# Single and paired changes to a minibinder against a transcriptional regulator

The target was a transcriptional regulator, possibly a single domain of it.

Target sequence: MSSPTEATIIRIEEDQTLRYLEGFKLVVDTLMENLIESDLVIFKMRFLEAGMTWEDVAEKLNKTTRYINSRRKVIAKRFIELKGY

Starting binder sequence: MKKKEEKEEKEEKKVKKVMKKIDKALKEISKNSPKMSFSEIRDKGNKAFDEIVKEAGITSEDDLYDVKLDFVEKLHDVLSQILEERRQ

Co-folded model of the target and the binder:
Amino acid sequence: MSSPTEATIIRIEEDQTLRYLEGFKLVVDTLMENLIESDLVIFKMRFLEAGMTWEDVAEKLNKTTRYINSRRKVIAKRFIELKGY
Amino acid sequence: MKKKEEKEEKEEKKVKKVMKKIDKALKEISKNSPKMSFSEIRDKGNKAFDEIVKEAGITSEDDLYDVKLDFVEKLHDVLSQILEERRQ
């Protein structure tokens, strides 16, 4: 059982972490609204489906690894540009 | 030419190696997380990422963005899971 001061500090850290995660979700939502459809499909497969590797994405979309490597760099650049908030 | 293809292959191998090391580091952090505050988890994750990228010598800005997105996604998954577990 925490002291009142310890309980307050724990609550502050949890709230800060929740705000951090909510900010991340906003960036992801904004990214998905701004990606062209083909890149959006790639992003969703890689990051929203469990167990998907970049190689899995290439195979399922019937694309070369070189094609997927090029598009993932574009997606990543857009994400990093948005995260600067 | 052939030298350009070899350079691209070397950079791709560096990126794959970095992503594997990041996976390993985040799994270790998750394993130790019951003893850590959220600030410690974030700081240790960020520090591990910076050290791994610096050691690998990745120079391409596009590759840095690529590994950064992968890291941030994984770190957020770890933090989200721990937050959910601690609030039960």

All structures and outcomes here were computed predictions, and none was tested experimentally.

## Trial 1: I82A

With the starting design as the incumbent, I82A lowered predicted affinity. Neither side chain at this position on binder helix 3 touched the target steadily, and binder R42 even gained a hydrogen bond to target T17. The contacts did not explain the loss.

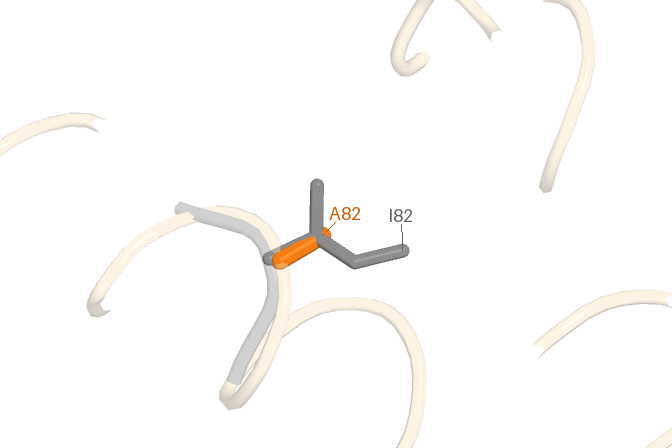
I82A, with no target residue near enough to draw; close-ups show old side chains in gray, new ones in orange and target residues in blue. Each close-up shows one of several predicted models, with close polar atoms joined by dashes; the discussion ignores those that don't recur across predictions.

## Trial 2: D70N

In the D70N variant, the binder's predicted hold was weaker. On helix 3, D70 had formed a salt bridge with target R46, whereas neutral asparagine found no steady partner. Binder E73 also lost contact with target F24. The negative charge probably mattered, and D70 stayed.

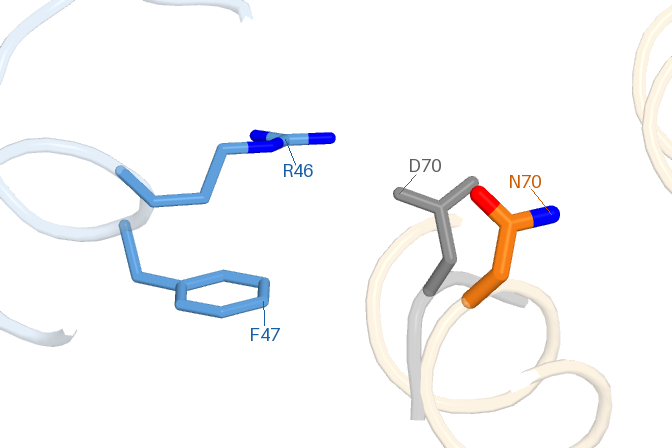
D70N beside target R46 and F47.

## Trial 3: L69K

L69K greatly weakened predicted binding. The helix 3 leucine had nestled against target F47, A76 and F79; with lysine, the binder could not be placed reliably. Burying a charge in this hydrophobic patch was probably too costly, and L69 remained.

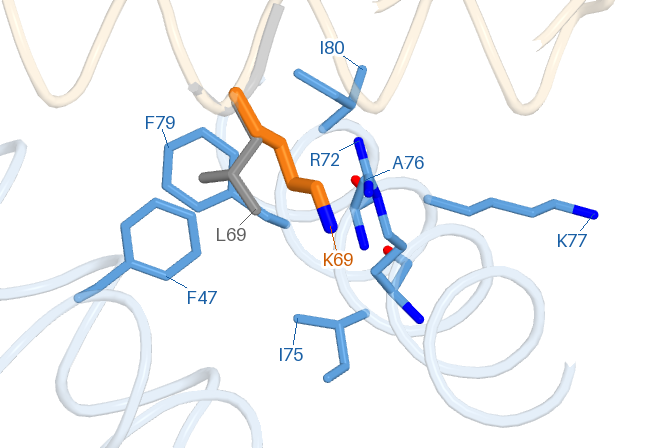
L69K laid onto the incumbent's pose, among target residues including F47, A76 and F79.

## Trial 4: V72N

For the V72N variant, predicted binding improved. Valine on helix 3 had touched target F24 and F79. Asparagine kept F79 and reached target K83, hydrogen bonding to it. Elsewhere, binder R42 hydrogen bonded to target T17, binder S80 met target L21, and binder K74 no longer sat near the like-charged target R46. Any of these shifts might have helped. V72N entered the incumbent.

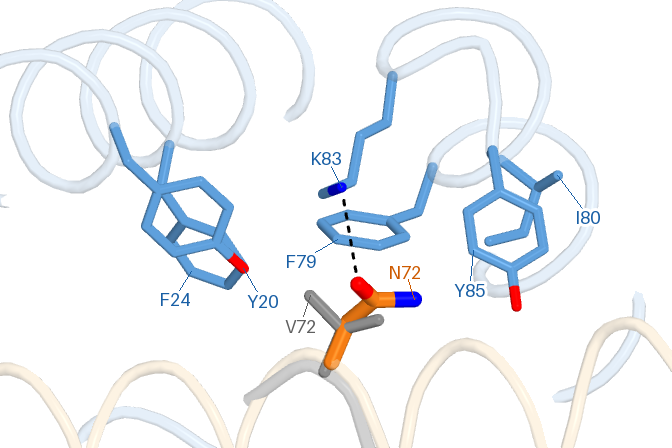
V72N with nearby target residues, including F24, F79 and K83.

## Trial 5: D66S and E73M

Given D66S and E73M, both on helix 3, predicted binding rose. Serine gave up a salt bridge with target R72 but still lay against it. Methionine kept the glutamate's contacts with target F24 and F47 and added V28 and F43, a plausible fit for a flexible, nonpolar chain.

Binder D70 gained contact with target F47 and a hydrogen bond to W54, while binder N72 lost its hydrogen bond to target K83. Neither change could be credited alone, and both were carried forward.

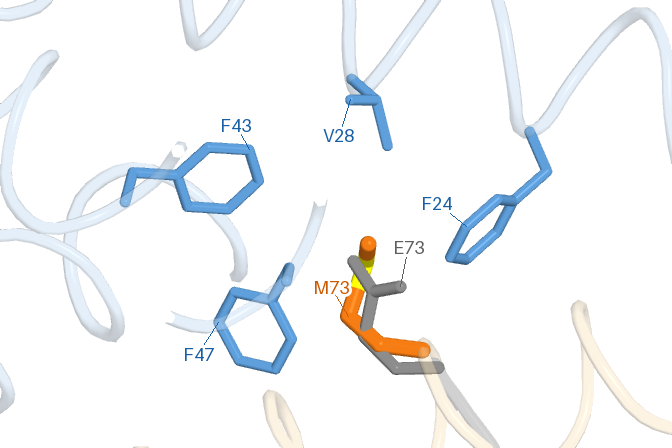
E73M among target F24, V28, F43 and F47.

## Trial 6: R42Q

The predicted binding outlook for R42Q was neutral. Arginine on helix 2 had rested against target Y20, which the shorter glutamine only grazed. That contact seemed dispensable, and the incumbent stood.

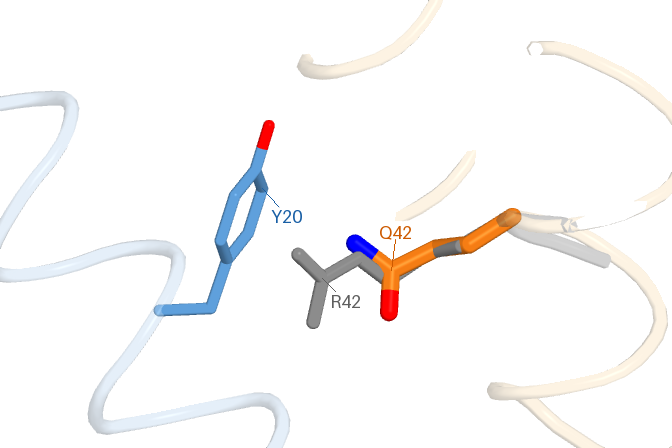
R42Q next to target Y20.

## Trial 7: Y65V and L79F

Against the incumbent, Y65V and L79F kept predicted affinity near baseline. On helix 3, valine retained target A76 and I80 but lost K77, while phenylalanine added target T17 to the leucine's contact with Y20. Binder F38 shifted from target E13 and E14 toward Q16 and Y20. Gains and losses may have cancelled; neither change was kept.

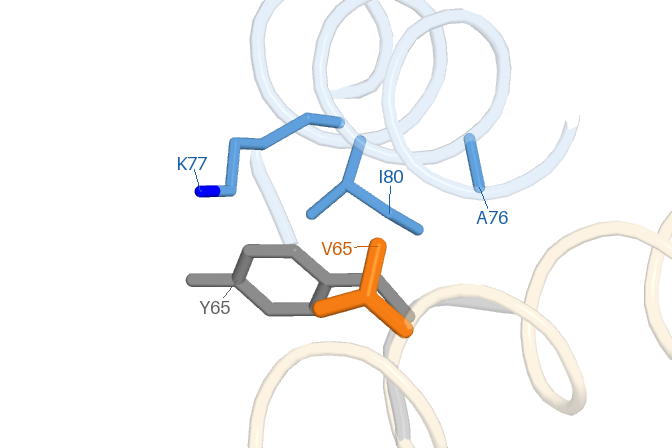
Y65V facing target A76, K77 and I80.

## Trial 8: E12D and M73K

In the variant with E12D and M73K, the modelled hold on the target was weaker. Aspartate on helix 1 preserved the hydrogen bond to target N69. Lysine still touched target F24 and F47 but lost V28 and F43. A charge in this hydrophobic pocket was the likelier cause, though it was not tested alone. Both changes were dropped.

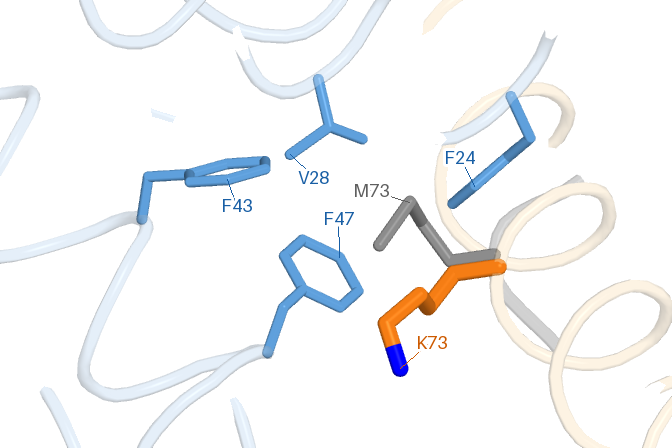
M73K among target F24, V28, F43 and F47.

## Trial 9: S66E and N72L

S66E and N72L left predicted binding essentially as it was. Glutamate formed salt bridges with target R72 and K73, where serine had only touched R72. Leucine kept target F24 and F79 but lost Y85, the asparagine's hydrogen bond partner in the incumbent. Either the effects offset each other or both positions were tolerant. The incumbent remained.

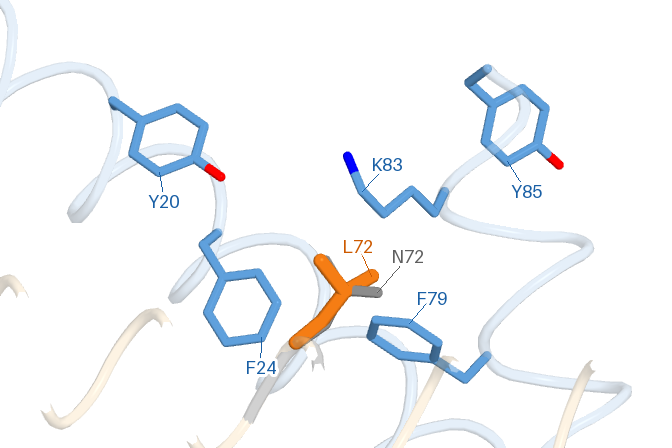
N72L with surrounding target residues, including F24, F79 and Y85.

## Trial 10: E8D and L83F

With E8D and L83F, predicted binding persisted about unchanged. The shorter acid on helix 1 lost the salt bridge to target R66. Phenylalanine on helix 3 kept target E14 and L18 and added T17 and L21, while binder F38 lost target E14. The broader contact brought no net benefit in this pairing, which was set aside.

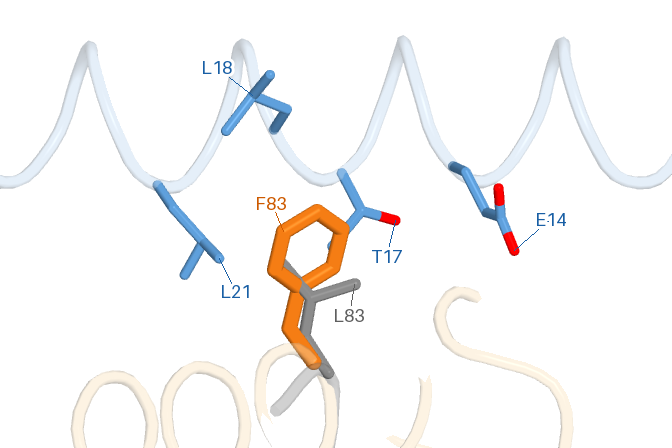
L83F against target E14, T17, L18 and L21.

## Trial 11: R42H and S66A

Given R42H and S66A, computed binding stayed level. Histidine lay against target Y20 as arginine had, and alanine against target R72 as serine had. Neither contact appeared to need a particular side chain. The incumbent was retained.

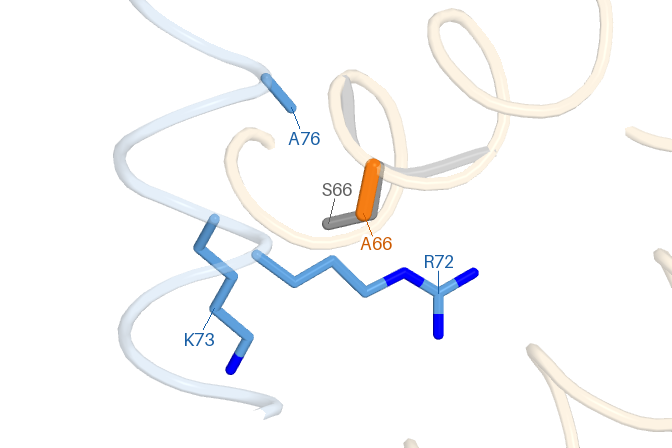
S66A near target R72, K73 and A76.

## Trial 12: V15L and K68P

For V15L with K68P, the predicted binding outlook was negative. On helix 1, leucine lost valine's faint contact with target R72. Proline kept target I80 and added Y85, but binder Y65 lost target A76 and K77, and binder D63 lost its salt bridge to target K73. Proline lacks a backbone amide hydrogen and may have distorted helix 3, although its effect was not isolated. Neither change was adopted.

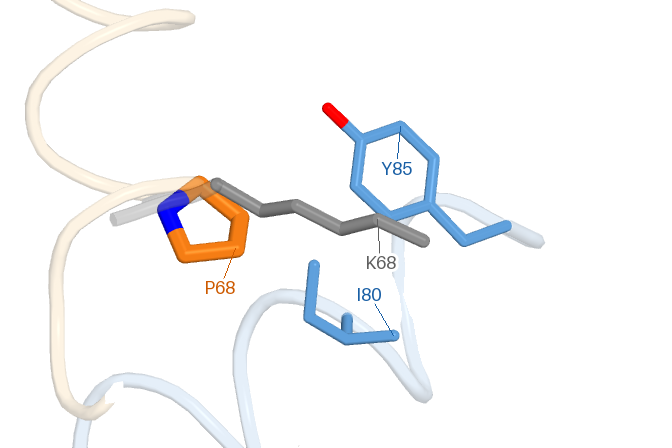
K68P beside target I80 and Y85.

## Trial 13: L75K

Relative to the incumbent, L75K raised predicted affinity. Both side chains on helix 3 only brushed target Y20, so the local contacts did not explain the gain. Farther off, binder E12 gained salt bridges with target R72 and K73 and settled against N69, while binder D63 lost its bridge to K73. The benefit may have been indirect. L75K joined the incumbent.

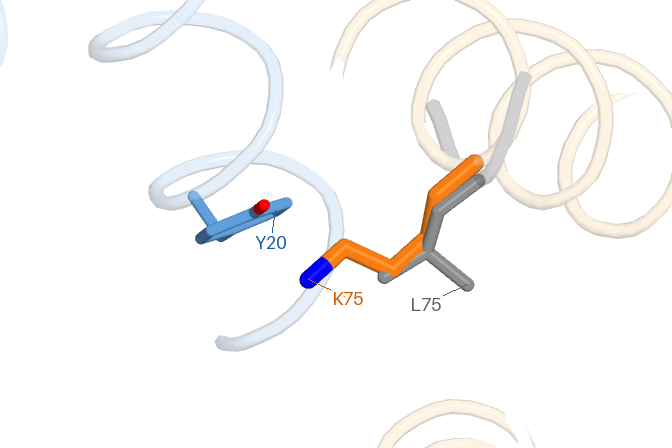
L75K near target Y20.

## Trial 14: S80A

In the S80A variant, the predicted hold was about the same. Both small side chains on helix 3 touched target L21, suggesting that the hydroxyl added little. S80 stayed.

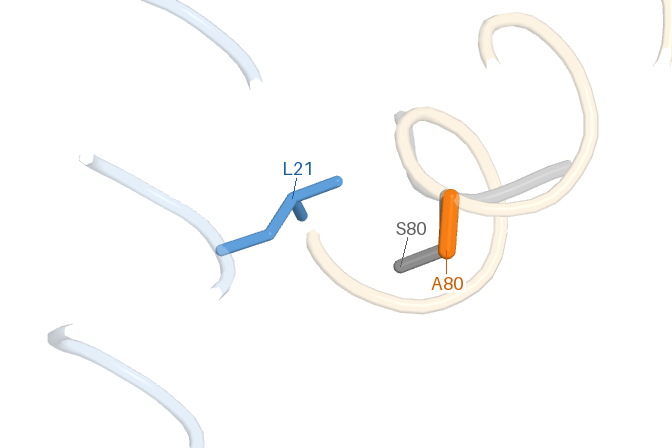
S80A next to target L21.

## Trial 15: F38H and L83G

F38H and L83G weakened predicted binding. On helix 2, histidine kept the backbone hydrogen bond to target E13 and added a hydrogen bond to T17, but no longer packed against E13 or E14. Glycine surrendered the leucine's contacts with target E14, L18 and L21, and binder E12 lost its salt bridges. Reduced nonpolar coverage was a plausible cause, with neither change separable from the other. Both were discarded.

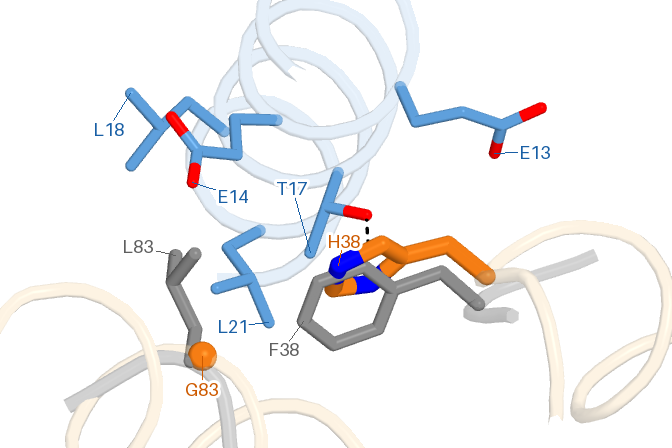
F38H and L83G along target E13, E14, T17, L18 and L21.

## Trial 16: M19V

For M19V, predicted binding was largely unchanged. Methionine on helix 1 had reached target W54, whereas valine only skimmed target R46 and R72. Binder E12 and D63 lost salt bridges, while binder D70 gained one with target R72, suggesting that these charge pairings could rearrange cheaply. M19 was retained.

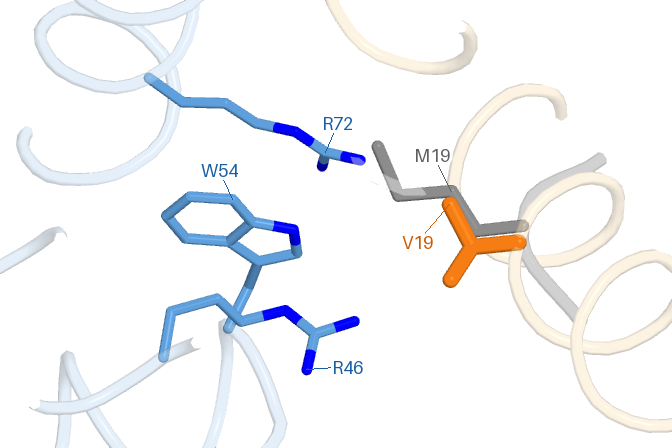
M19V near target R46, W54 and R72.

## The resulting design

The best design came from trial 13 and carried D66S, V72N, E73M and L75K. Its predicted binding was far better than the starting design's, with a confidently modelled interface.

Final binder sequence: MKKKEEKEEKEEKKVKKVMKKIDKALKEISKNSPKMSFSEIRDKGNKAFDEIVKEAGITSEDDLYSVKLDFNMKKHDVLSQILEERRQ

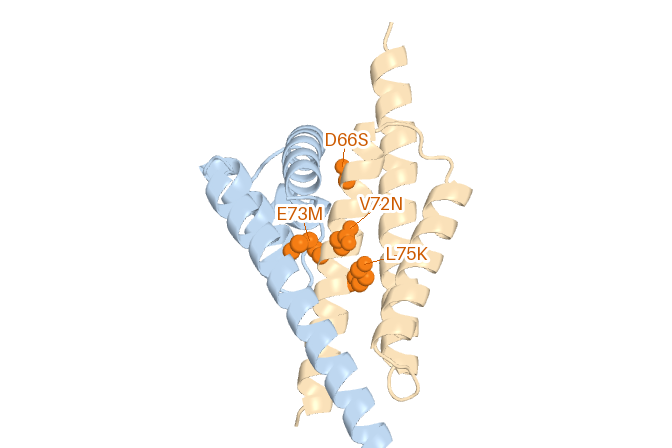
The final complex, with the target pale blue, the binder pale orange and side chains that differ from the start as orange spheres.

## What the predictions favored

Binder helix 3 carried most of the interface. The predictions favored a hydrophobic side chain at L69, against target F47, W54, A76 and F79, and an acid at D70, facing target R46. They also appeared to favor flexible, nonpolar M73 among target F24, V28, F43 and F47, and bulky nonpolar residues at binder 38 and 83 along the target's E13 to L21 stretch, though that evidence came from paired changes.

At binder 72, asparagine outperformed valine, but leucine was tolerated alongside S66E, so a hydrogen bond did not appear essential. K75 and I82 were preferred despite little or no target contact. Binder positions 19, 42, 66 and 80 accepted substitutions, and extra contacts did not reliably improve predicted binding.

The clearest things to avoid were lysine at binder 69 and loss of the charge at 70. Less certainly, the predictions also disfavored a charge at 73, proline within helix 3, and reduced nonpolar bulk at 38 and 83 together.